# Side-chain swaps in a minibinder for an Orbiliaceae HMA domain

The binding site on this HMA domain-containing protein from Orbiliaceae sets lysines and arginines beside a nonpolar patch of valine, alanine and cysteine. A binder has to cover that patch while leaving the surrounding charges paired or in water. All structures and binding outcomes here come from computation, and none has been measured.

Target sequence: MSKEYGFEAEMSCSGCSGAIEKVLSRWKERQHNFLEYATDLTTKTVTVTAPESLSAKDIHDKIDNVKNVSSAWEVLADGTKKYYQFKPGQIGEPYLE

Starting binder, 82 residues: SKSLEERAEDALDDLIDYADVFKDDPELSKIVKAAFDSYEKVMAEPDQKKKNAAAKKFLAQVDYLEKIDEAMGGPAKKKKNN

In silico complex, binder last:
Amino acid sequence: MSKEYGFEAEMSCSGCSGAIEKVLSRWKERQHNFLEYATDLTTKTVTVTAPESLSAKDIHDKIDNVKNVSSAWEVLADGTKKYYQFKPGQIGEPYLE
Amino acid sequence: SKSLEERAEDALDDLIDYADVFKDDPELSKIVKAAFDSYEKVMAEPDQKKKNAAAKKFLAQVDYLEKIDEAMGGPAKKKKNN
């Protein structure tokens, strides 16, 4: 079973999104071949579909190493977003509401 | 003989490894992020002189991280080999 996540990151150009995609592609090839991801420079969003064995923190840390992540969420089955509490370099527990 | 840009592209793989190695060290993580910023400038810069300067800075940043990794007990993710 997999989960879908979204991350807002400080991507200003294709160089930034390319580096993030290379990080994720190497991680997929080396450890998690079911990992799927995409970047969107218009919305500054990284979308990641990952197995339940990976946490939001694991994914956050991979992206945050390249560019600061300012927002993160899980996309629930009904399409709504469950946002995480956030500090620089840290992802917290999801907050209700 | 590789161009500075080609050397930067090769060094990106090493930087990605060091991002994982140093993820729990706030000061070294800043250097890793600064190196990713330098890589972005290499790829985005249209002026060849400025691009070459960015590439040299990027390569120096990655070399610095390599030396720190070696000093901390050697490459945890890859063996010394040549």

On the binder's helix 1, D13, D17 and D20 pair with target K22, R26, R30 and K62, while I16 lies against target K22, V23 and R26. On helix 2, K33 pairs with target D64, F36 covers target A19, N65 and V66, and D37 and E40 pair with target K67. Swaps always refer to the binder, and each mutant is compared with the baseline, the best design up to that point.

## K33Y and E40Y

Flagging K33Y with E40Y: predicted to bind more loosely than the baseline. Y33 keeps the hydrogen bonds to target D64 and N68, and Y40 lies against target G15, C16 and K67. However, neutral tyrosines cannot replace the salt bridges to target D64 and K67, and either loss could be responsible.

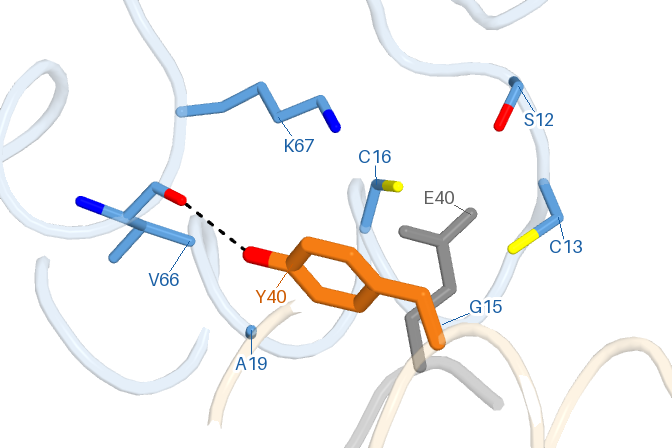
E40Y near target C16, V66 and K67, with the old side chain gray, the new one orange and target residues blue. The close-ups each come from a single predicted structure, whose polar contacts are dashed; the text goes by what most predictions agree on, which may be fewer bonds.

## A19K and P75K

Relative to the baseline, A19K with P75K is predicted to strongly disfavor complex formation, and no reliable pose emerges. Binder A19 touches target N65, whereas P75 in helix 4 has no steady contact. A lysine at 19 might crowd the interface or repel target K62, but the swaps are not separated.

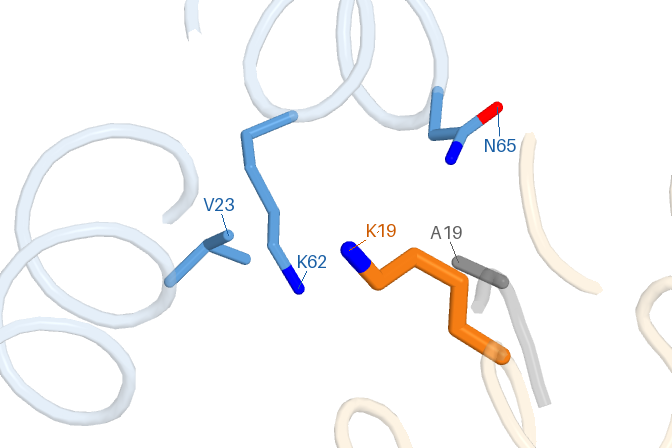
A19K near target V23, K62 and N65.

## I16T and A19S

For I16T with A19S, predicted binding moves sharply downward. S19 still meets target N65, but T16 loses isoleucine's contact with target K22 and only grazes V23, R26 and R30. Weaker nonpolar packing is a plausible cause, though the serine may contribute.

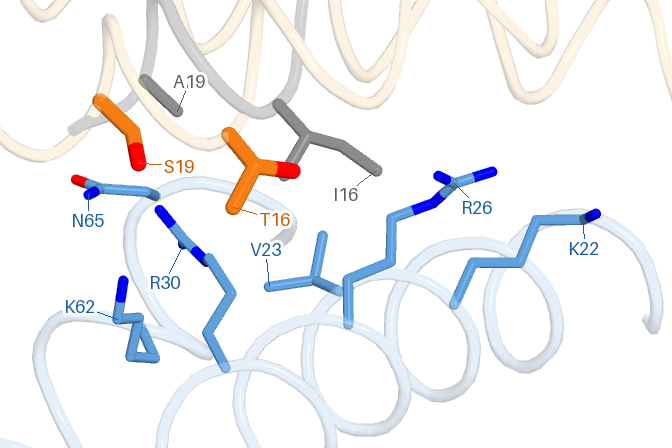
I16T and A19S with target K22, V23, R26 and N65.

## I16S

I16S is flagged as looser than the baseline in the prediction. Serine only brushes target V23, and the salt bridges to target K22, R30 and D64 also disappear. This suggests that a nonpolar side chain here helps seat the surrounding charge pairs.

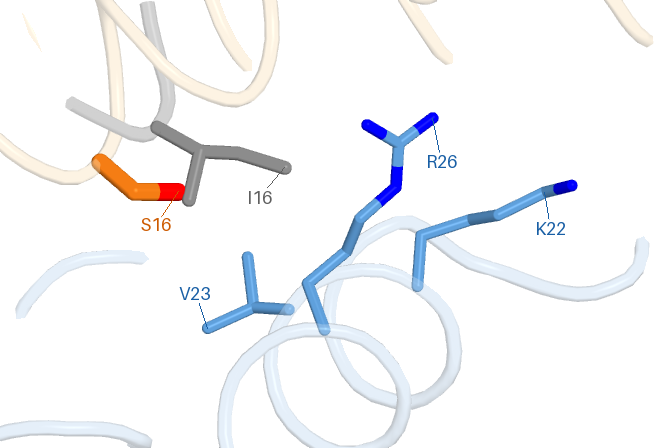
I16S facing target K22, V23 and R26.

## A19F

Compared with the baseline, A19F is expected to make complex formation much less favorable. The ring reaches target V23 and K62 as well as N65, but binder F36 loses target N65 and binder D37 loses target K67. The added bulk seems to disturb helix 2.

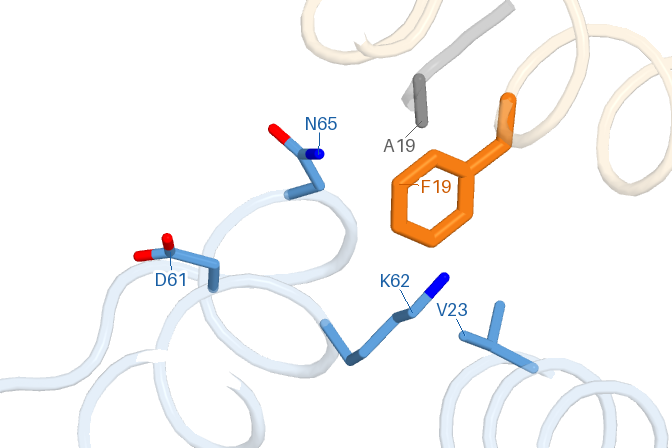
A19F among target V23, D61, K62 and N65.

## K33L

The predicted direction of binding for K33L is downward. Leucine keeps the contact with target N65 but gives up the salt bridge to D64 and the hydrogen bonds to the D64 backbone and N68. This polar edge of the target apparently wants a polar partner.

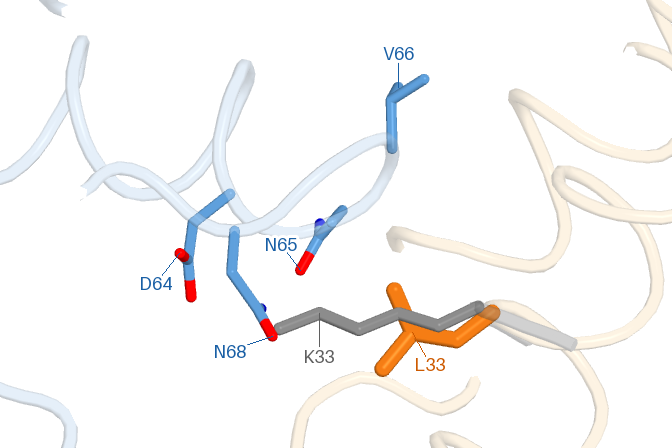
K33L beside target D64, N65 and N68.

## K33L and A44E

Flagging K33L with A44E: expected to be looser than the baseline. E44 touches target C13, where alanine had no steady contact, and binder M43 reaches target G15. These additions do not appear to offset the polar bonds that L33 again lacks.

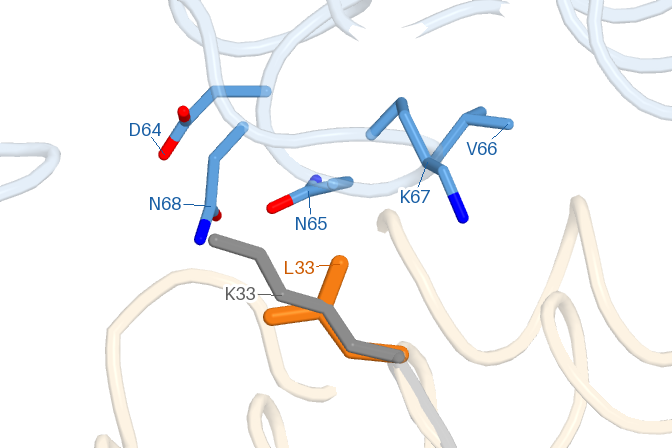
K33L near target D64, N65, K67 and N68.

## K79L

Relative to the baseline, K79L is predicted to favor complex formation, and it is carried forward. This helix 4 lysine has no steady target contact, and leucine only skims target R30. So light a touch explains little, though removing a positive charge near the arginine may help.

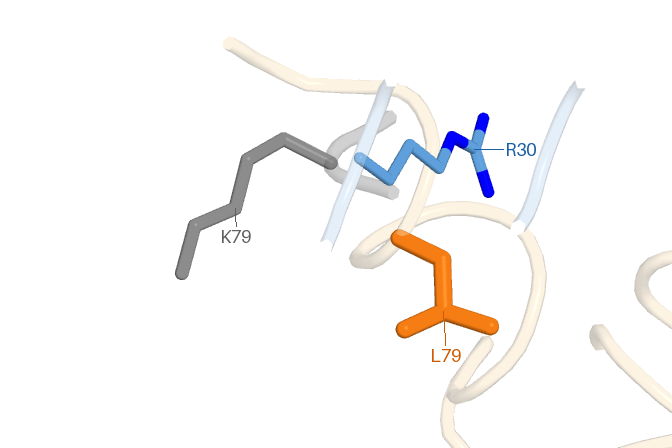
K79L near target R30, with the old binder overlaid on the new pose.

## A19H

With A19H, computed binding goes down from the new baseline. Histidine adds a hydrogen bond to target N65 and touches K62, but binder F36 loses N65, as with A19F, and binder K80 comes close to the like-charged target R26. The new bond probably does not repay the crowding.

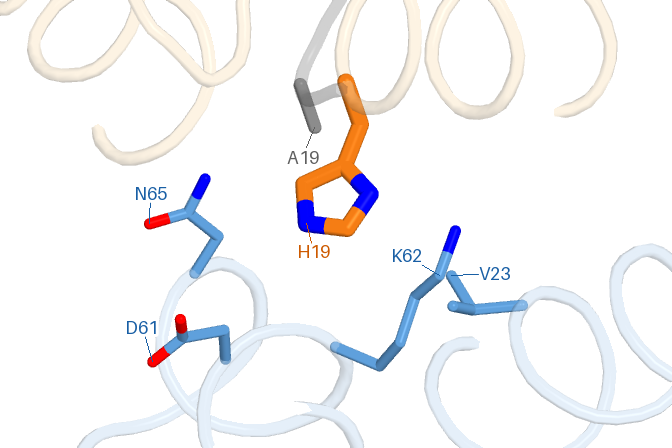
A19H among target V23, D61, K62 and N65.

## N52D

N52D is flagged as indistinguishable from the baseline in predicted binding, and is not kept. Neither side chain at this helix 3 position has a steady target contact, so the added charge has no evident partner.

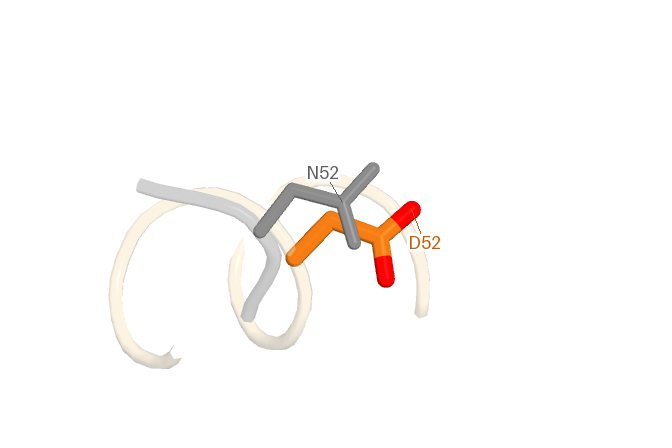
N52D, with no target residue close enough to draw.

## K33Q and F36S

Against the baseline, K33Q with F36S is modelled as disfavoring the complex. Q33 keeps the hydrogen bond to the backbone of target D64 but loses the salt bridge and the bond to N68. S36 bonds to the backbone of target V66 but no longer covers target A19 and N65. Lost charge and lost aromatic surface could both matter.

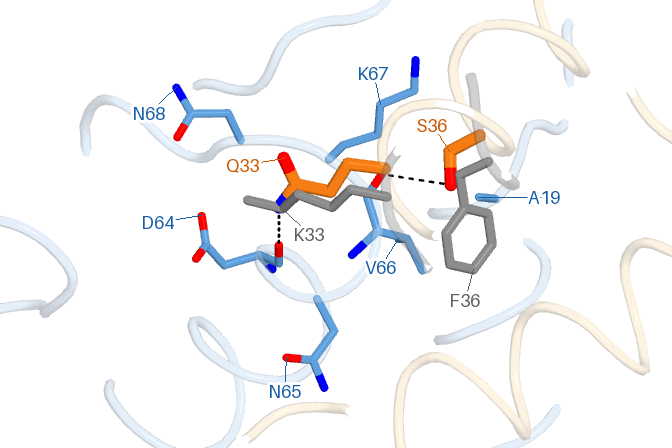
K33Q and F36S with target A19, D64, N65, V66 and N68.

## A19P and F36Q

Predicted binding falls steeply for A19P with F36Q, and the complex cannot be placed with confidence. Proline may distort helix 1 where it meets target N65, while glutamine replaces the ring covering target A19 and V66. Either could be enough.

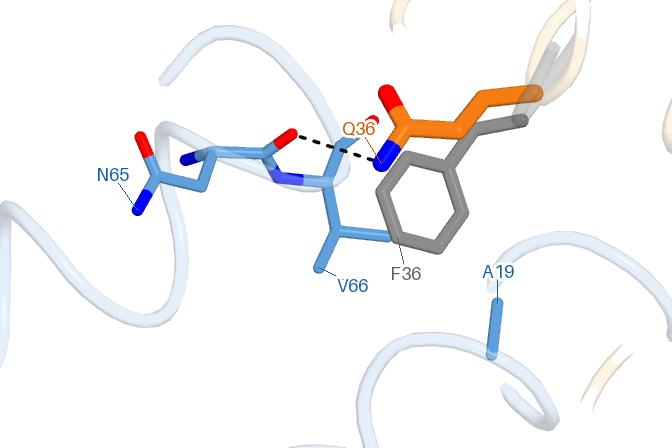
F36Q near target A19, N65 and V66.

## K80W

Flagging K80W: predicted to bind about as tightly as the baseline, so it is left out. The helix 4 lysine grazes target R30, whereas tryptophan rests against target R26, and binder D20 gains a hydrogen bond to target N65. The new contacts bring no evident benefit.

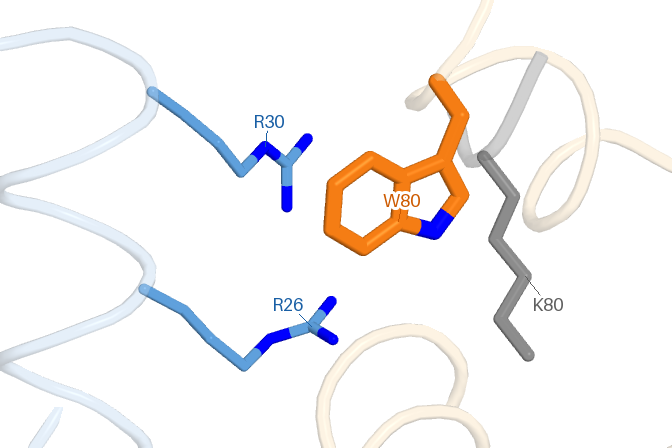
K80W beside target R26 and R30.

## I16G and D17E

Relative to the baseline, I16G with D17E is computed to heavily disfavor complex formation. E17 preserves the salt bridges to target R26 and R30, but G16 loses target K22 and V23 and hardly reaches R26. Glycine is the likelier cause, since it removes packing and tends to weaken helices, but it is not tested alone.

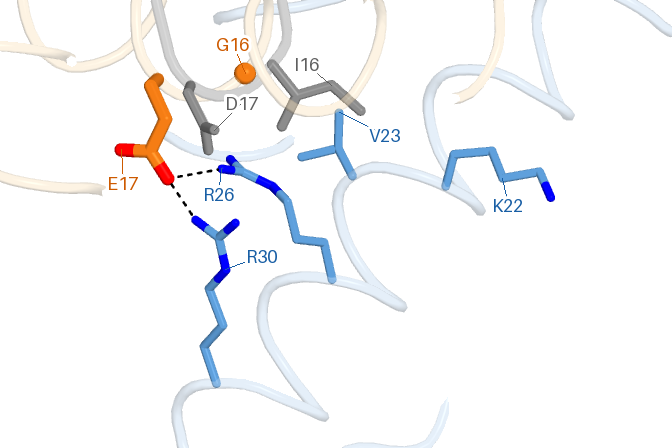
I16G and D17E facing target K22, V23, R26 and R30.

## D13E and K33R

For D13E with K33R, predicted binding shows no real movement, and neither swap is kept. E13 still pairs with target K22 and R26. R33 retains the hydrogen bonds to target D64 and N68, although the salt bridges to target D64 and K67 are lost. Preserving charge and hydrogen bonding may be sufficient here.

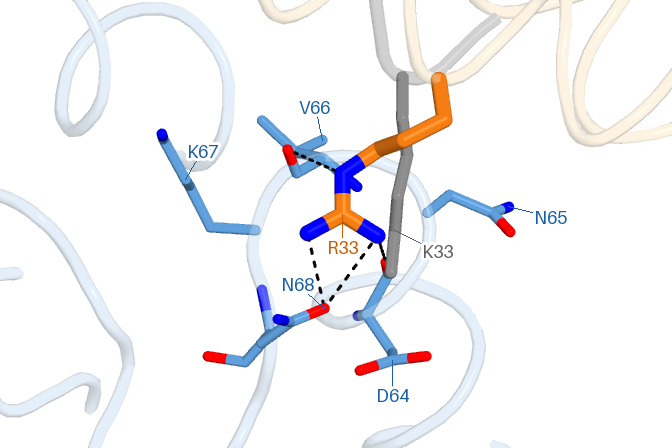
K33R beside target D64, V66, K67 and N68.

## F36N and E40Y

F36N with E40Y is flagged as far looser than the baseline in the prediction. The pose shifts, and N36 leaves target A19, N65 and V66 for K67. Y40 spreads over target C13, C16, S17 and G18, without glutamate's polar bonds to S12 and K67. Losing the phenylalanine may unseat helix 2, though the tyrosine could share the blame.

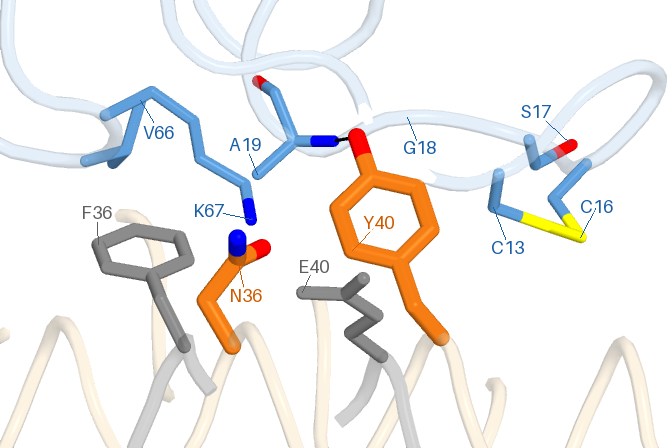
F36N and E40Y near target C13, C16, A19, V66 and K67.

## A19R

Compared with the baseline, A19R is predicted to work strongly against complex formation, leaving no dependable pose. A long cationic side chain replaces the methyl group touching target N65. As with the rings tried here, size is the likely problem, perhaps compounded by repulsion from target K62.

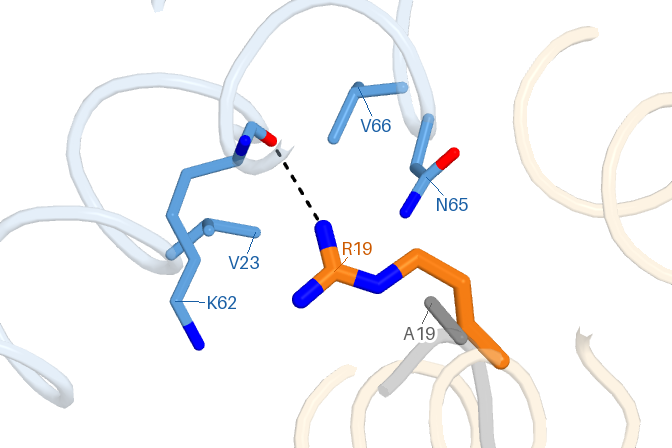
A19R near target V23, K62, N65 and V66.

## I16V

The direction of predicted binding for I16V is upward, and it joins K79L in the baseline. Valine keeps isoleucine's contacts with target K22, V23 and R26. Binder A19 trades packing against target N65 for a backbone hydrogen bond, F36 loses N65, and binder Y39 reaches target G15. A slightly smaller nonpolar group may let the helices settle better, though the contacts do not establish why.

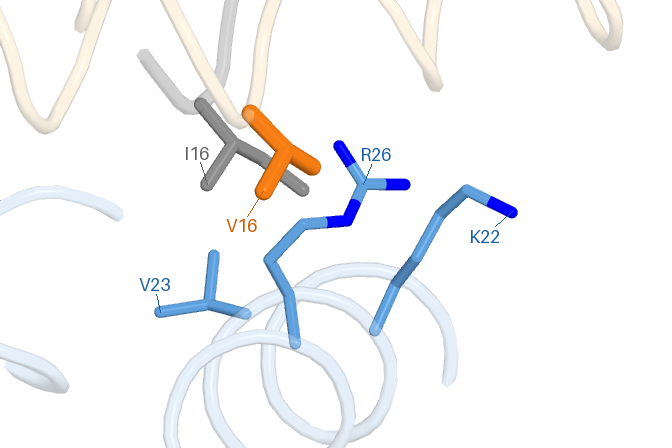
I16V against target K22, V23 and R26.

## D37A and E40L

Flagging D37A with E40L: predicted to bind more tightly than the baseline, so both are kept. Both salt bridges to target K67 go, as does the hydrogen bond to target S12. A37 has no steady contact, while L40 rests on target C16. Binder F36 moves from target A19 to V23 and N65, and binder Y39 covers target A19. Nonpolar contact seems to outweigh the charge pairs here, but neither swap can be credited alone.

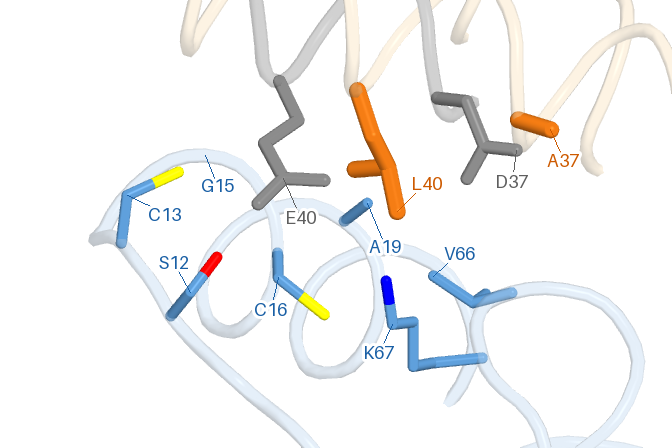
D37A and E40L near target S12, C13, C16 and K67.

## What this target wants from a binder

The best design carries I16V, D37A, E40L and K79L. It is predicted to bind far better than the start, with a confidently modelled interface.

Final sequence: SKSLEERAEDALDDLVDYADVFKDDPELSKIVKAAFASYLKVMAEPDQKKKNAAAKKFLAQVDYLEKIDEAMGGPAKKLKNN

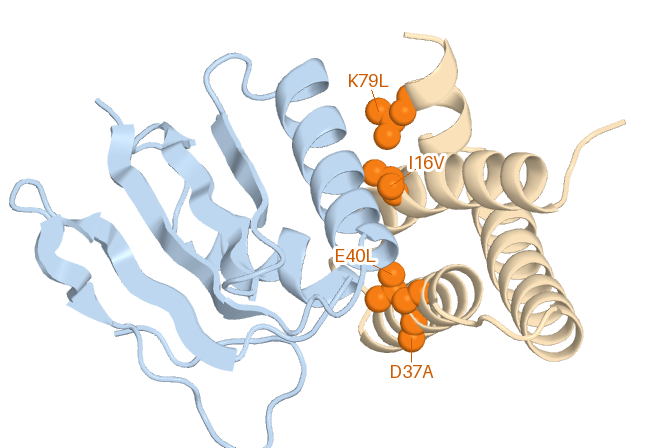
The final complex, with the target pale blue, the binder pale orange and side chains that differ from the start as orange spheres.

The predictions favor a nonpolar center with charged edges. Binder position 16 suits a branched nonpolar residue against target K22, V23 and R26, with valine ahead of isoleucine. Binder F36 covers target V23, N65 and V66, and every mutant with a polar residue there fares worse, though each carries a second swap. Binder Y39, L40 and M43 extend the cover over target A19, C16 and G15, respectively.

At the edges, binder D13, D17 and D20 pair with target K22, R26, R30 and K62, although their charge is never removed to test its worth. Binder position 33 appears to need a cationic hydrogen-bond donor near target D64 and N68. Salt bridges to target K67 look dispensable, and leucine is favored over lysine at binder position 79, near target R30.

Above all, the predictions favor keeping alanine at binder position 19 and avoiding bulk there, even when a larger residue adds contacts. They also argue against polar residues or glycine at 16 and against neutral replacements at 33.